Client: The target is a DinB-like domain-containing protein from Flavobacteriales: MTAELSYSFEVLGVTRNNVLNLLDELSYEQLIKVPEGFNNSILWNAVHNLTVQQLLCYRLSDLELSVDEKFIDPFKKGTTGKEVISEELIAEFKQVYITSIAQLREDYKMGLFKTFQEYTTSYNITLKSVEEVINFNNTHEGLHFGYMMALKKLVI

The starting binder is a nanobody: EVQLVESGGGLVQAGGSLRLSCAASGRTSSILFMGWFRQAPGKERTFVARINVGNSVTYYADSVKGRFTISRDNAKNTVYLQMNSLKPEDTAIYYCAALVFINVFESEMYWGQGTQVTVSS

Computed backbone of the complex, before any changes:
């Protein structure tokens, strides 16, 4: 594994730890609140990062996802997640959010990612490999973390 | 700490079948997946199959797809590798493996001692 890719995994881990710290500061009601002028909650943005990372890494590589589908369809673009969110889901998410990084790292080292379906994101960047996904995903998760920090100001 | 104990290896004729077992003990609650790797004489250890603990999704090496099946007994922390239509090229030491979560930056692969599978022509 290259030094660049190792650094990308480090950044992902730090970003997800920062998100977990933010989630741990807030009550259930604050996590699920959708403030006026916004389309989604802090919790939705956190789970959505897992959703997109799984779809970009595994689905585009013609692999089954490494996490339960309950974290996928309810948290895709254009959703709110409201029908499935619960204290139990949040607790399970917090665990899967960090263990999925270890799974991705080991899946890469084992050579599981053999094919990749080229994909142009709504960010207008074209992804041609799982290595490019891992790199770009840090930009995407950082964008949602910034959005969560703005949302936090409206729920505290 | 996790310990893995393999069993079920042996000598079999080409076209035959074997079933490998691997029991995990110790701190098994942090296992993310269990699987099988193999090492032929003079070769590197290569991936065979694995099963995710969380969602039971399976992955296979291309060389074994359709011939090998991995499964897990959730209650016993035991995985099995059913090996059918065995070929001489399948001759190797088969190692059970478990990926153990440590933290967001670290995980560790634990290995069994290995079990010999020999496929005669």
């Amino acid at each position: 594994m290259t030094a660049e890719l190792s650094y990308s995994f480090e950044v992902l881990g730090v970003t997800r730890n920062n998100v977990l710290n933010l989630l741990d500061e807030l009550s259930y009601e604050q996590l699920i609140k959708v403030p006026e002028g916004f389309n989604n909650s802090i919790l939705w943005n956190a789970v959505h990062n897992l959703t997109v990372q799984q779809l970009l890494c595994y689905r585009l590589s013609d692999l089954e996802l490494s996490v339960d589908e309950k974290f996928i369809d309810p948290f895709k673009k254009g959703t709110t997640g409201k029908e499935v969110i619960s204290e139990e889901l949040i607790a399970e998410f917090k665990q899967v959010y960090i263990t999925s990084i270890a799974q991705l790292r080991e899946d890469y080292k084992m050579g599981l990612f053999k094919t990749f379906q080229e994909y142009t994101t709504s960010y207008n960047i074209t992804l041609k490999s799982v290595e490019e996904v891992i790199n770009f995903n840090n930009t995407h998760e950082g964008l949602h973390f910034g959005y969560m920090m703005a949302l936090k100001k409206l729920v505290i | 700490e996790v310990q893995l104990v393999e069993s079920g290896g042996g000598l079999v004729q080409a076209g035959g079948s074997l079933r490998l077992s691997c029991a995990a003990s110790g701190r098994t609650s942090s296992i993310l997946f269990m699987g099988w790797f193999r090492q032929a004489p003079g070769k590197e250890r290569t991936f065979v199959a694995r099963i995710n603990v969380g969602n039971s999704v399976t992955y296979y090496a291309d060389s074994v797809k359709g011939r090998f099946t991995i499964s897990r007994d959730n209650a016993k922390n035991t995985v099995y590798l059913q090996m059918n239509s065995l070929k001489p090229e399948d001759t190797a030491i088969y190692y059970c493996a478990a990926l153990v979560f440590i933290n967001v930056f670290e995980s560790e692969m634990y290995w069994g001692q290995g079990t010999q599978v020999t496929v005669s022509s």

Where do they meet?

Consultant: Mostly on the target's helices, around E10 to N17 and I98 to M110, and on its loops at E64 to D68, L112 and K114. The nanobody uses all three CDR loops and some framework. Numbering is sequential along each chain, with no antibody scheme. All structures and outcomes here are computed, so better and worse refer to predictions rather than measured affinities.

Client: In the binder's CDR1, L32 rests against target T99. How does L32G look for binding?

Consultant: Poor; predicted binding deteriorates sharply. The variant has no reliable placement on the target. Glycine removes the side chain and loosens the backbone, and either could unsettle the loop.

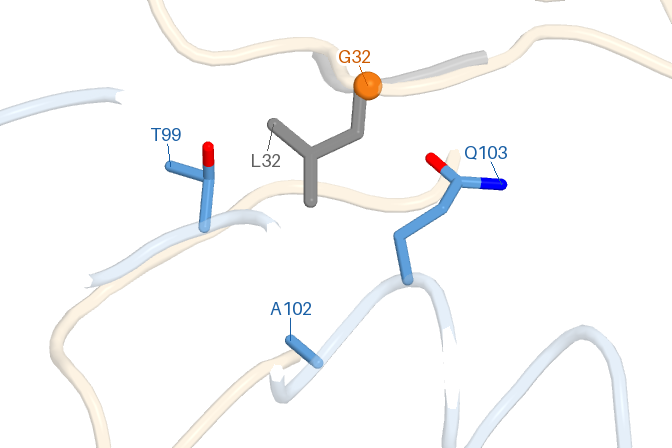
L32G is shown with the old side chain in gray, the new residue in orange and target T99, A102 and Q103 in blue. The close-ups each come from a single predicted structure, whose polar contacts are dashed; the text goes by what most predictions agree on, which may be fewer bonds.

Client: R50 in CDR2 forms a salt bridge with target D107 and touches M110. Is R50A a weaker or stronger partner?

Consultant: Much weaker, the prediction suggests, and no dependable complex emerges. Alanine is probably too short to reach either target residue.

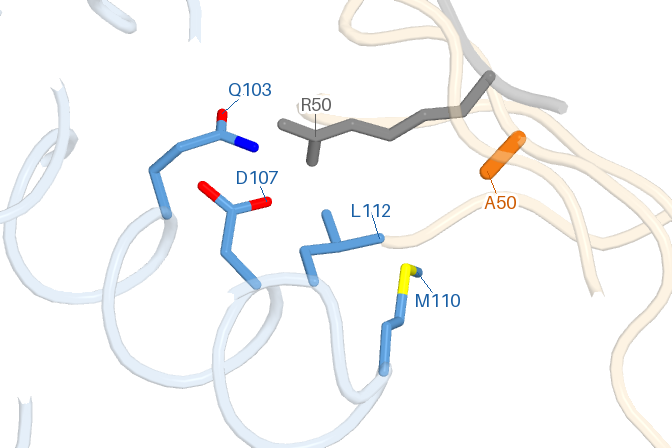
R50A is shown with target Q103, D107, M110 and L112.

Client: F101 in CDR3 lies against target I98, T99 and A102. Is F101W a stronger binder than the current lead, still our starting design?

Consultant: No, it is predicted to be weaker. Tryptophan keeps only T99. Binder V104 also loses its backbone hydrogen bond to target R105, and binder M109 its contact with E106. The larger ring may displace CDR3.

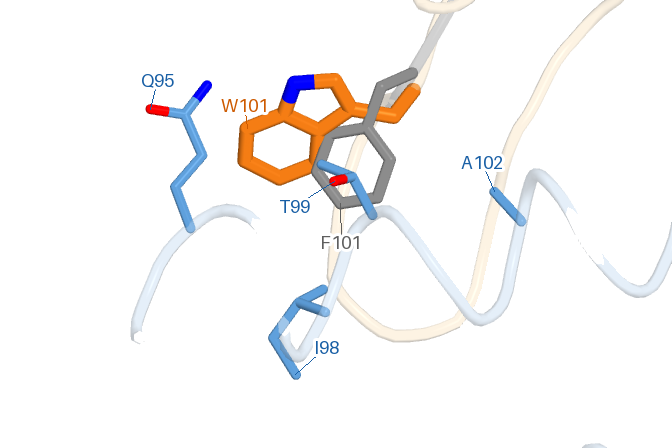
F101W is shown with target Q95, I98, T99 and A102.

Client: F105, also in CDR3, covers target E10, G13 and V14. Which direction does binding move with F105T?

Consultant: Steeply downward in the model. Threonine only grazes target R105, and the same V104 and M109 interactions disappear. Target G13 has no side chain, likely leaving a flat patch that a ring can cover and threonine cannot.

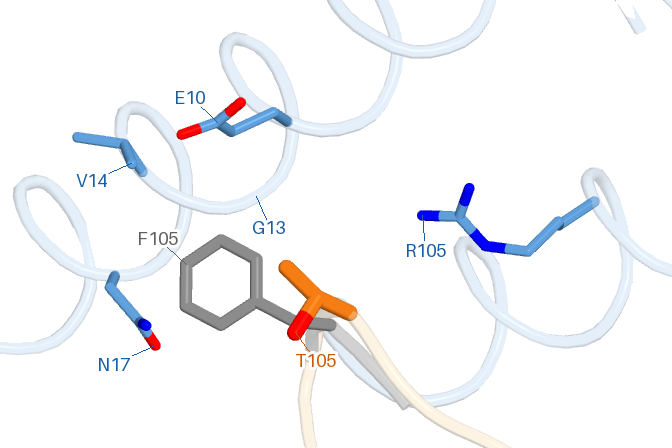
F105T is shown with target E10, G13, V14, N17 and R105.

Client: Back to binder L32, against target T99. Might L32D be expected to bind more poorly?

Consultant: Yes, far poorer binding is expected, with no trustworthy docking arrangement. Aspartate puts a charge where leucine offers a nonpolar surface, and burying it may be costly.

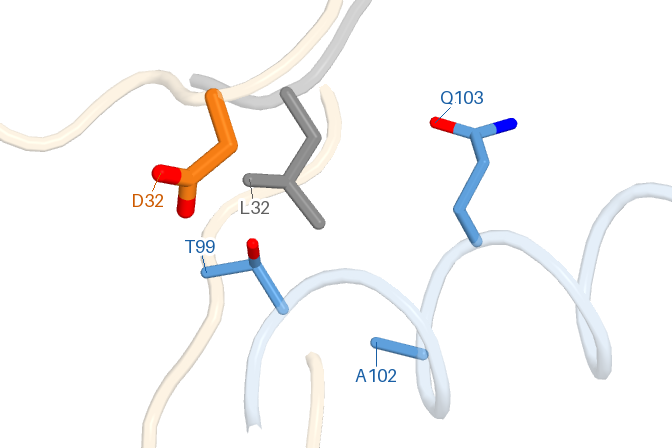
L32D is shown with target T99, A102 and Q103.

Client: F33 in CDR1 contacts target E106 and M110. How does F33N affect the thermodynamic favourability of binding?

Consultant: It is essentially unaffected in the prediction, so the starting design stays. Asparagine gives up those contacts and hydrogen bonds to target Q103, apparently an even trade.

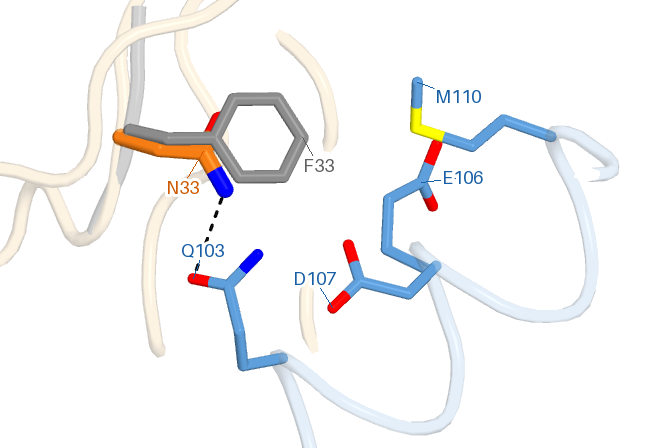
F33N is shown with target Q103, E106, D107 and M110.

Client: V104 in CDR3 touches target G13, N17 and I98, and its backbone bonds to R105. How does V104T look?

Consultant: Promising: predicted binding improves, and this becomes the current lead. Threonine stays against G13 and N17 and adds a hydrogen bond to N17, though the I98 and R105 interactions drop away. It has nearly valine's shape, with a hydroxyl that probably suits the amide of N17 better than a methyl does.

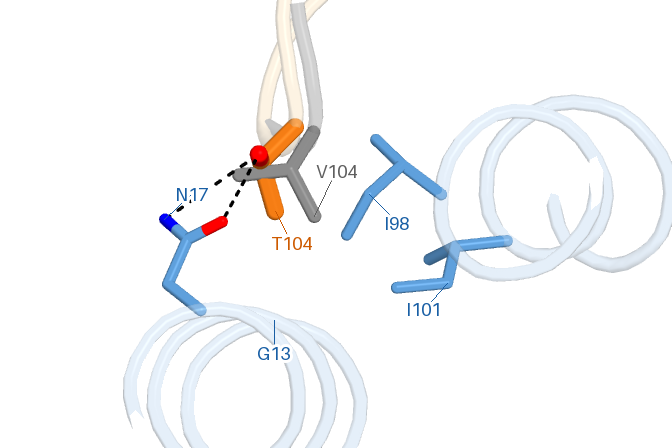
V104T is shown with target G13, N17, I98 and I101.

Client: On that lead, F105K replaces the ring over target E10, G13 and V14. Is it a weaker or stronger partner?

Consultant: Far weaker, it appears from the model. Lysine merely brushes target R105, while binder F101 loses target A102 and binder T104 loses G13. Length seems no substitute for a broad nonpolar face, and a positive charge near R105 may add to the cost.

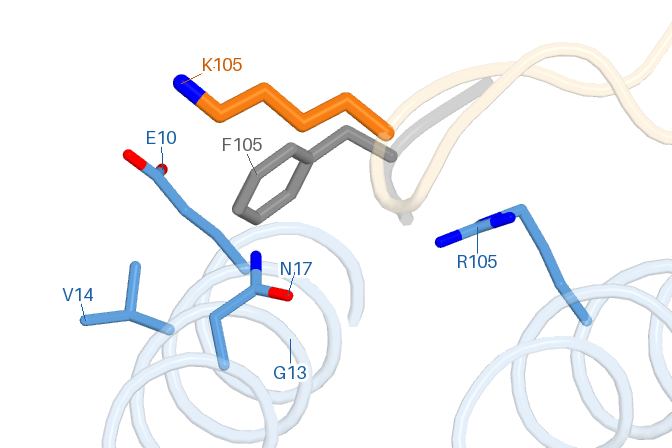
F105K is shown with target E10, G13, V14, N17 and R105.

Client: R50Y replaces the arginine that pairs with target D107 and touches M110. Is it a stronger binder than the current lead?

Consultant: Yes, it is predicted to be stronger, and R50Y is carried forward with V104T. Tyrosine hydrogen bonds to target Q103 and D107 and lies against D107 and M110. Binder N52 switches its hydrogen bond from Q103 to the backbone of target S66. Taken with alanine, this suggests that position 50 needs reach, packing and hydrogen bonding more than charge.

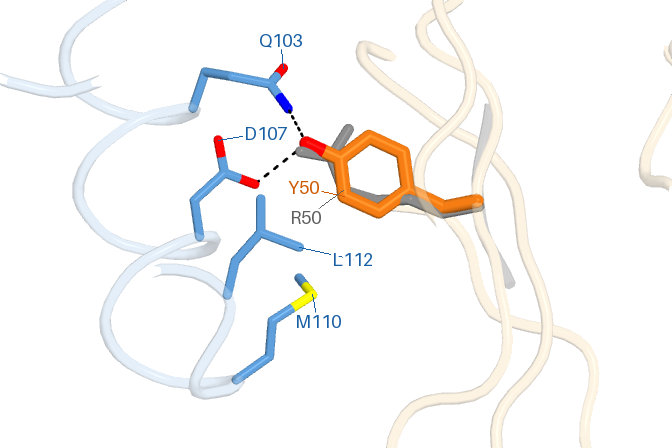
R50Y is shown with target Q103, D107, M110 and L112.

Client: The binder's S107, in CDR3, only skims target A102 and R105. Which way does binding move with S107G?

Consultant: Downward, by a large predicted margin. Glycine still skims A102, but binder T104 loses its hydrogen bond to target N17. Serine's own contacts hardly explain so large an effect; perhaps it helps hold CDR3 in shape.

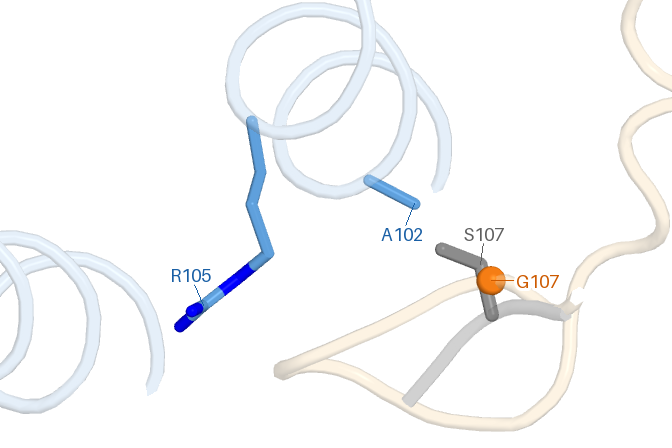
S107G is shown with target A102 and R105.

Client: I102 in CDR3 has no lasting contact with the target. Might I102Y bind more poorly?

Consultant: No; predicted binding is similar, and the lead stands. Tyrosine finds no stable partner either. Binder F105 loses its contact with target E10, apparently at little cost.

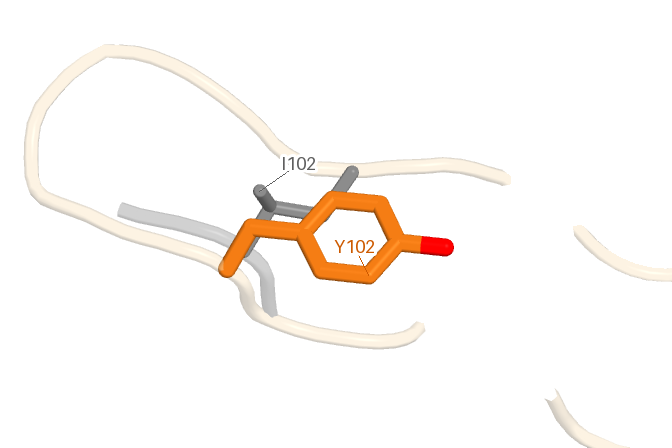
I102Y is shown, with no target residue close enough to draw.

Client: S30 in CDR1 also lacks a consistent target contact. What does S30N do to the favourability of binding?

Consultant: As computed, it stays about level, so serine remains. Asparagine likewise does not engage the target, which probably explains the indifference.

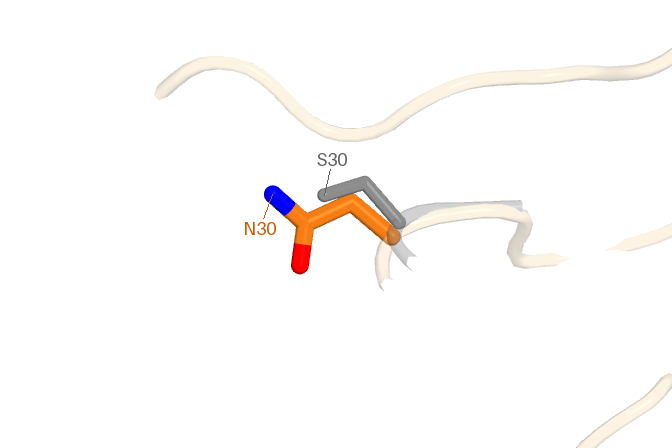
S30N is shown, with no target residue within drawing range.

Client: N52 in CDR2 now hydrogen bonds to the backbone of target S66. How does N52G look?

Consultant: Poor; modelled binding deteriorates. Glycine makes no lasting contact, and binder N55 loses its bond to the backbone of target L65, although binder F33 gains contact with Q103. The two asparagines seem to work together in fastening CDR2 to this target loop.

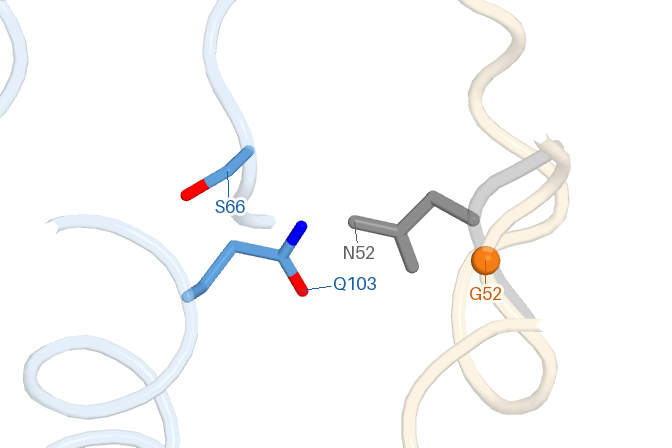
N52G is shown with target S66 and Q103.

Client: L32W puts a large aromatic in place of the leucine on target T99. Is that a weaker or stronger partner?

Consultant: Much weaker, by prediction, and its position on the target is uncertain. Hydrophobicity alone seems insufficient; tryptophan may be too bulky for the space.

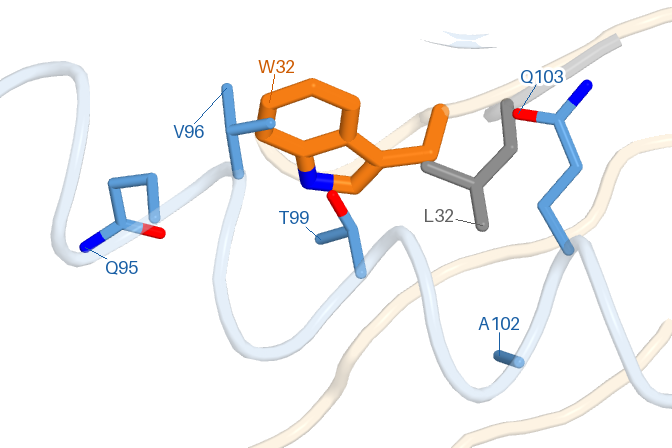
L32W is shown with target Q95, V96, T99, A102 and Q103.

Client: F33S replaces the ring that meets target E106 and M110. Is it a stronger binder than the current lead?

Consultant: Yes, stronger in the prediction, and F33S joins V104T and R50Y. Serine hydrogen bonds to target Q103, and binder L99 gains contact with Q103 too, while binder N55 loses a bond to the backbone of target S66. A small polar residue may let its neighbours close around Q103. Asparagine bonds to Q103 without a gain, but in a design lacking Y50 and T104, so size may not be the whole difference.

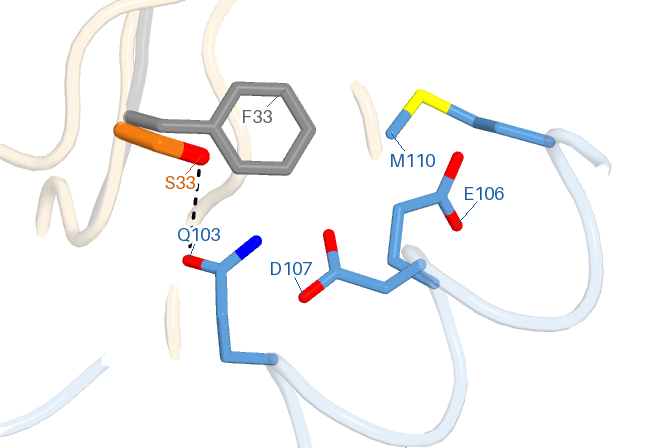
F33S is shown with target Q103, E106, D107 and M110.

Client: In this new lead, binder I102 still has no regular target partner. Which direction does binding move with I102Y here?

Consultant: Nowhere; the prediction stays about flat and isoleucine is kept. Tyrosine again makes no persistent contact, suggesting that this side chain lies outside the working interface.

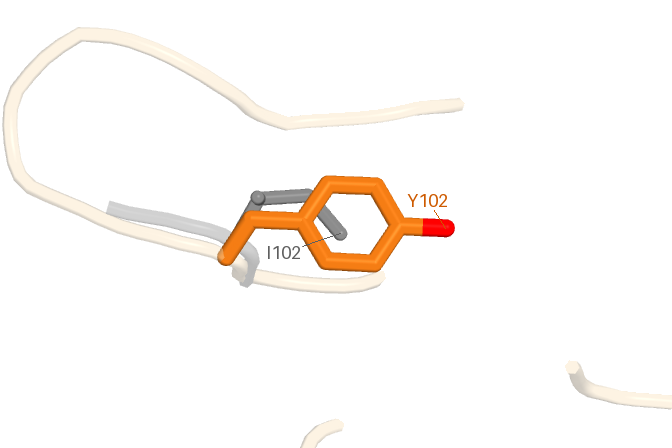
I102Y is shown, with no target residue near enough to include.

Client: Binder F101 now sits against target I98 and T99. Might F101K be expected to bind more poorly?

Consultant: Yes, much poorer binding is expected. The complex is too uncertain to read contacts from. A flexible, charged lysine is probably ill suited to the nonpolar surface that phenylalanine covers.

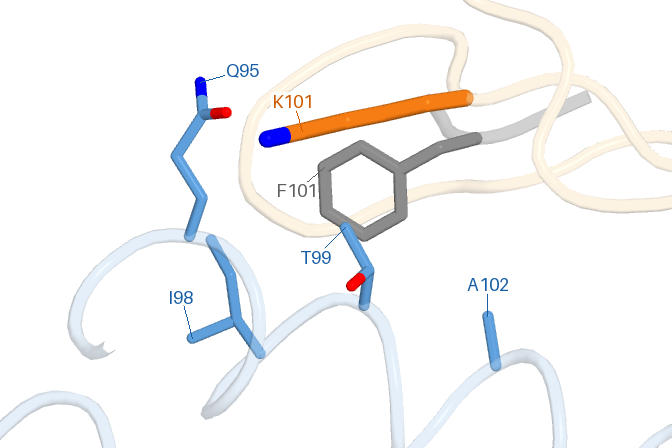
F101K is laid onto the earlier design's pose, with target Q95, I98, T99 and A102.

Client: L32H swaps the leucine touching target T99 for histidine. How is the favourability of binding affected?

Consultant: It goes down greatly in the model, with no convincing bound arrangement. Histidine is flatter and more polar than leucine. Together with glycine, aspartate and tryptophan, it suggests that both leucine's size and its nonpolar character matter, though the T99 contact alone does not explain such sensitivity.

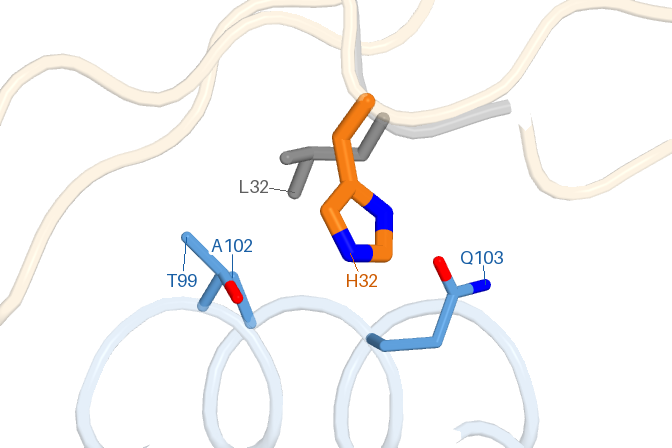
L32H is shown with target T99, A102 and Q103.

Client: Which design comes out best overall?

Consultant: The one carrying F33S, R50Y and V104T. It is predicted to bind far better than the start, with a confidently modelled interface.

Its sequence is: EVQLVESGGGLVQAGGSLRLSCAASGRTSSILSMGWFRQAPGKERTFVAYINVGNSVTYYADSVKGRFTISRDNAKNTVYLQMNSLKPEDTAIYYCAALVFINTFESEMYWGQGTQVTVSS

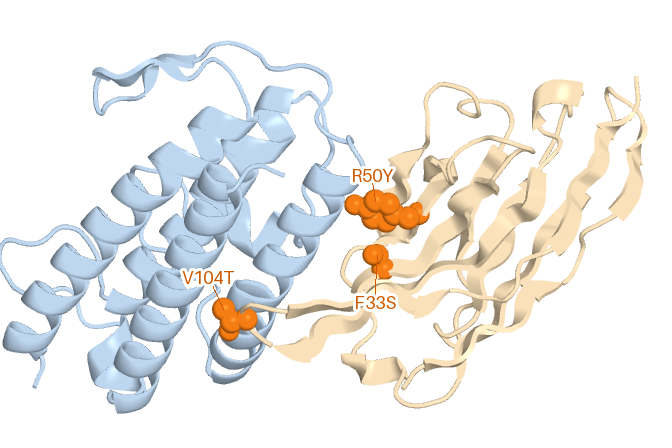
The whole final complex is shown with the target in pale blue, the binder in pale orange and the side chains changed by F33S, R50Y and V104T as orange spheres.

Client: So what does this target want from a binder?

Consultant: The predictions favor well-fitted nonpolar side chains on its helices: binder L32 on target T99, F101 on I98 and T99, and F105 across E10, G13 and V14. Around these they favor hydrogen bonding groups: binder T104 to target N17, a small S33 to Q103, a long Y50 to Q103 and D107, and N52 to the backbone of S66.

Other modelled contacts are untested by substitution. Binder F37 and F47 meet target M110, binder L99 and M109 meet E106, and binder N55, V57 and Y59 line the target loop from E64 to V67.

The predictions argue against replacing binder L32, enlarging or charging F101, putting a small or charged residue at 105, shortening position 50 to alanine, or introducing glycine at 52 or 107. The substitutions tried at 30 and 102 make little difference. The favored approach is to keep the nonpolar anchors and place hydroxyl groups within reach of the target's N17, Q103 and D107.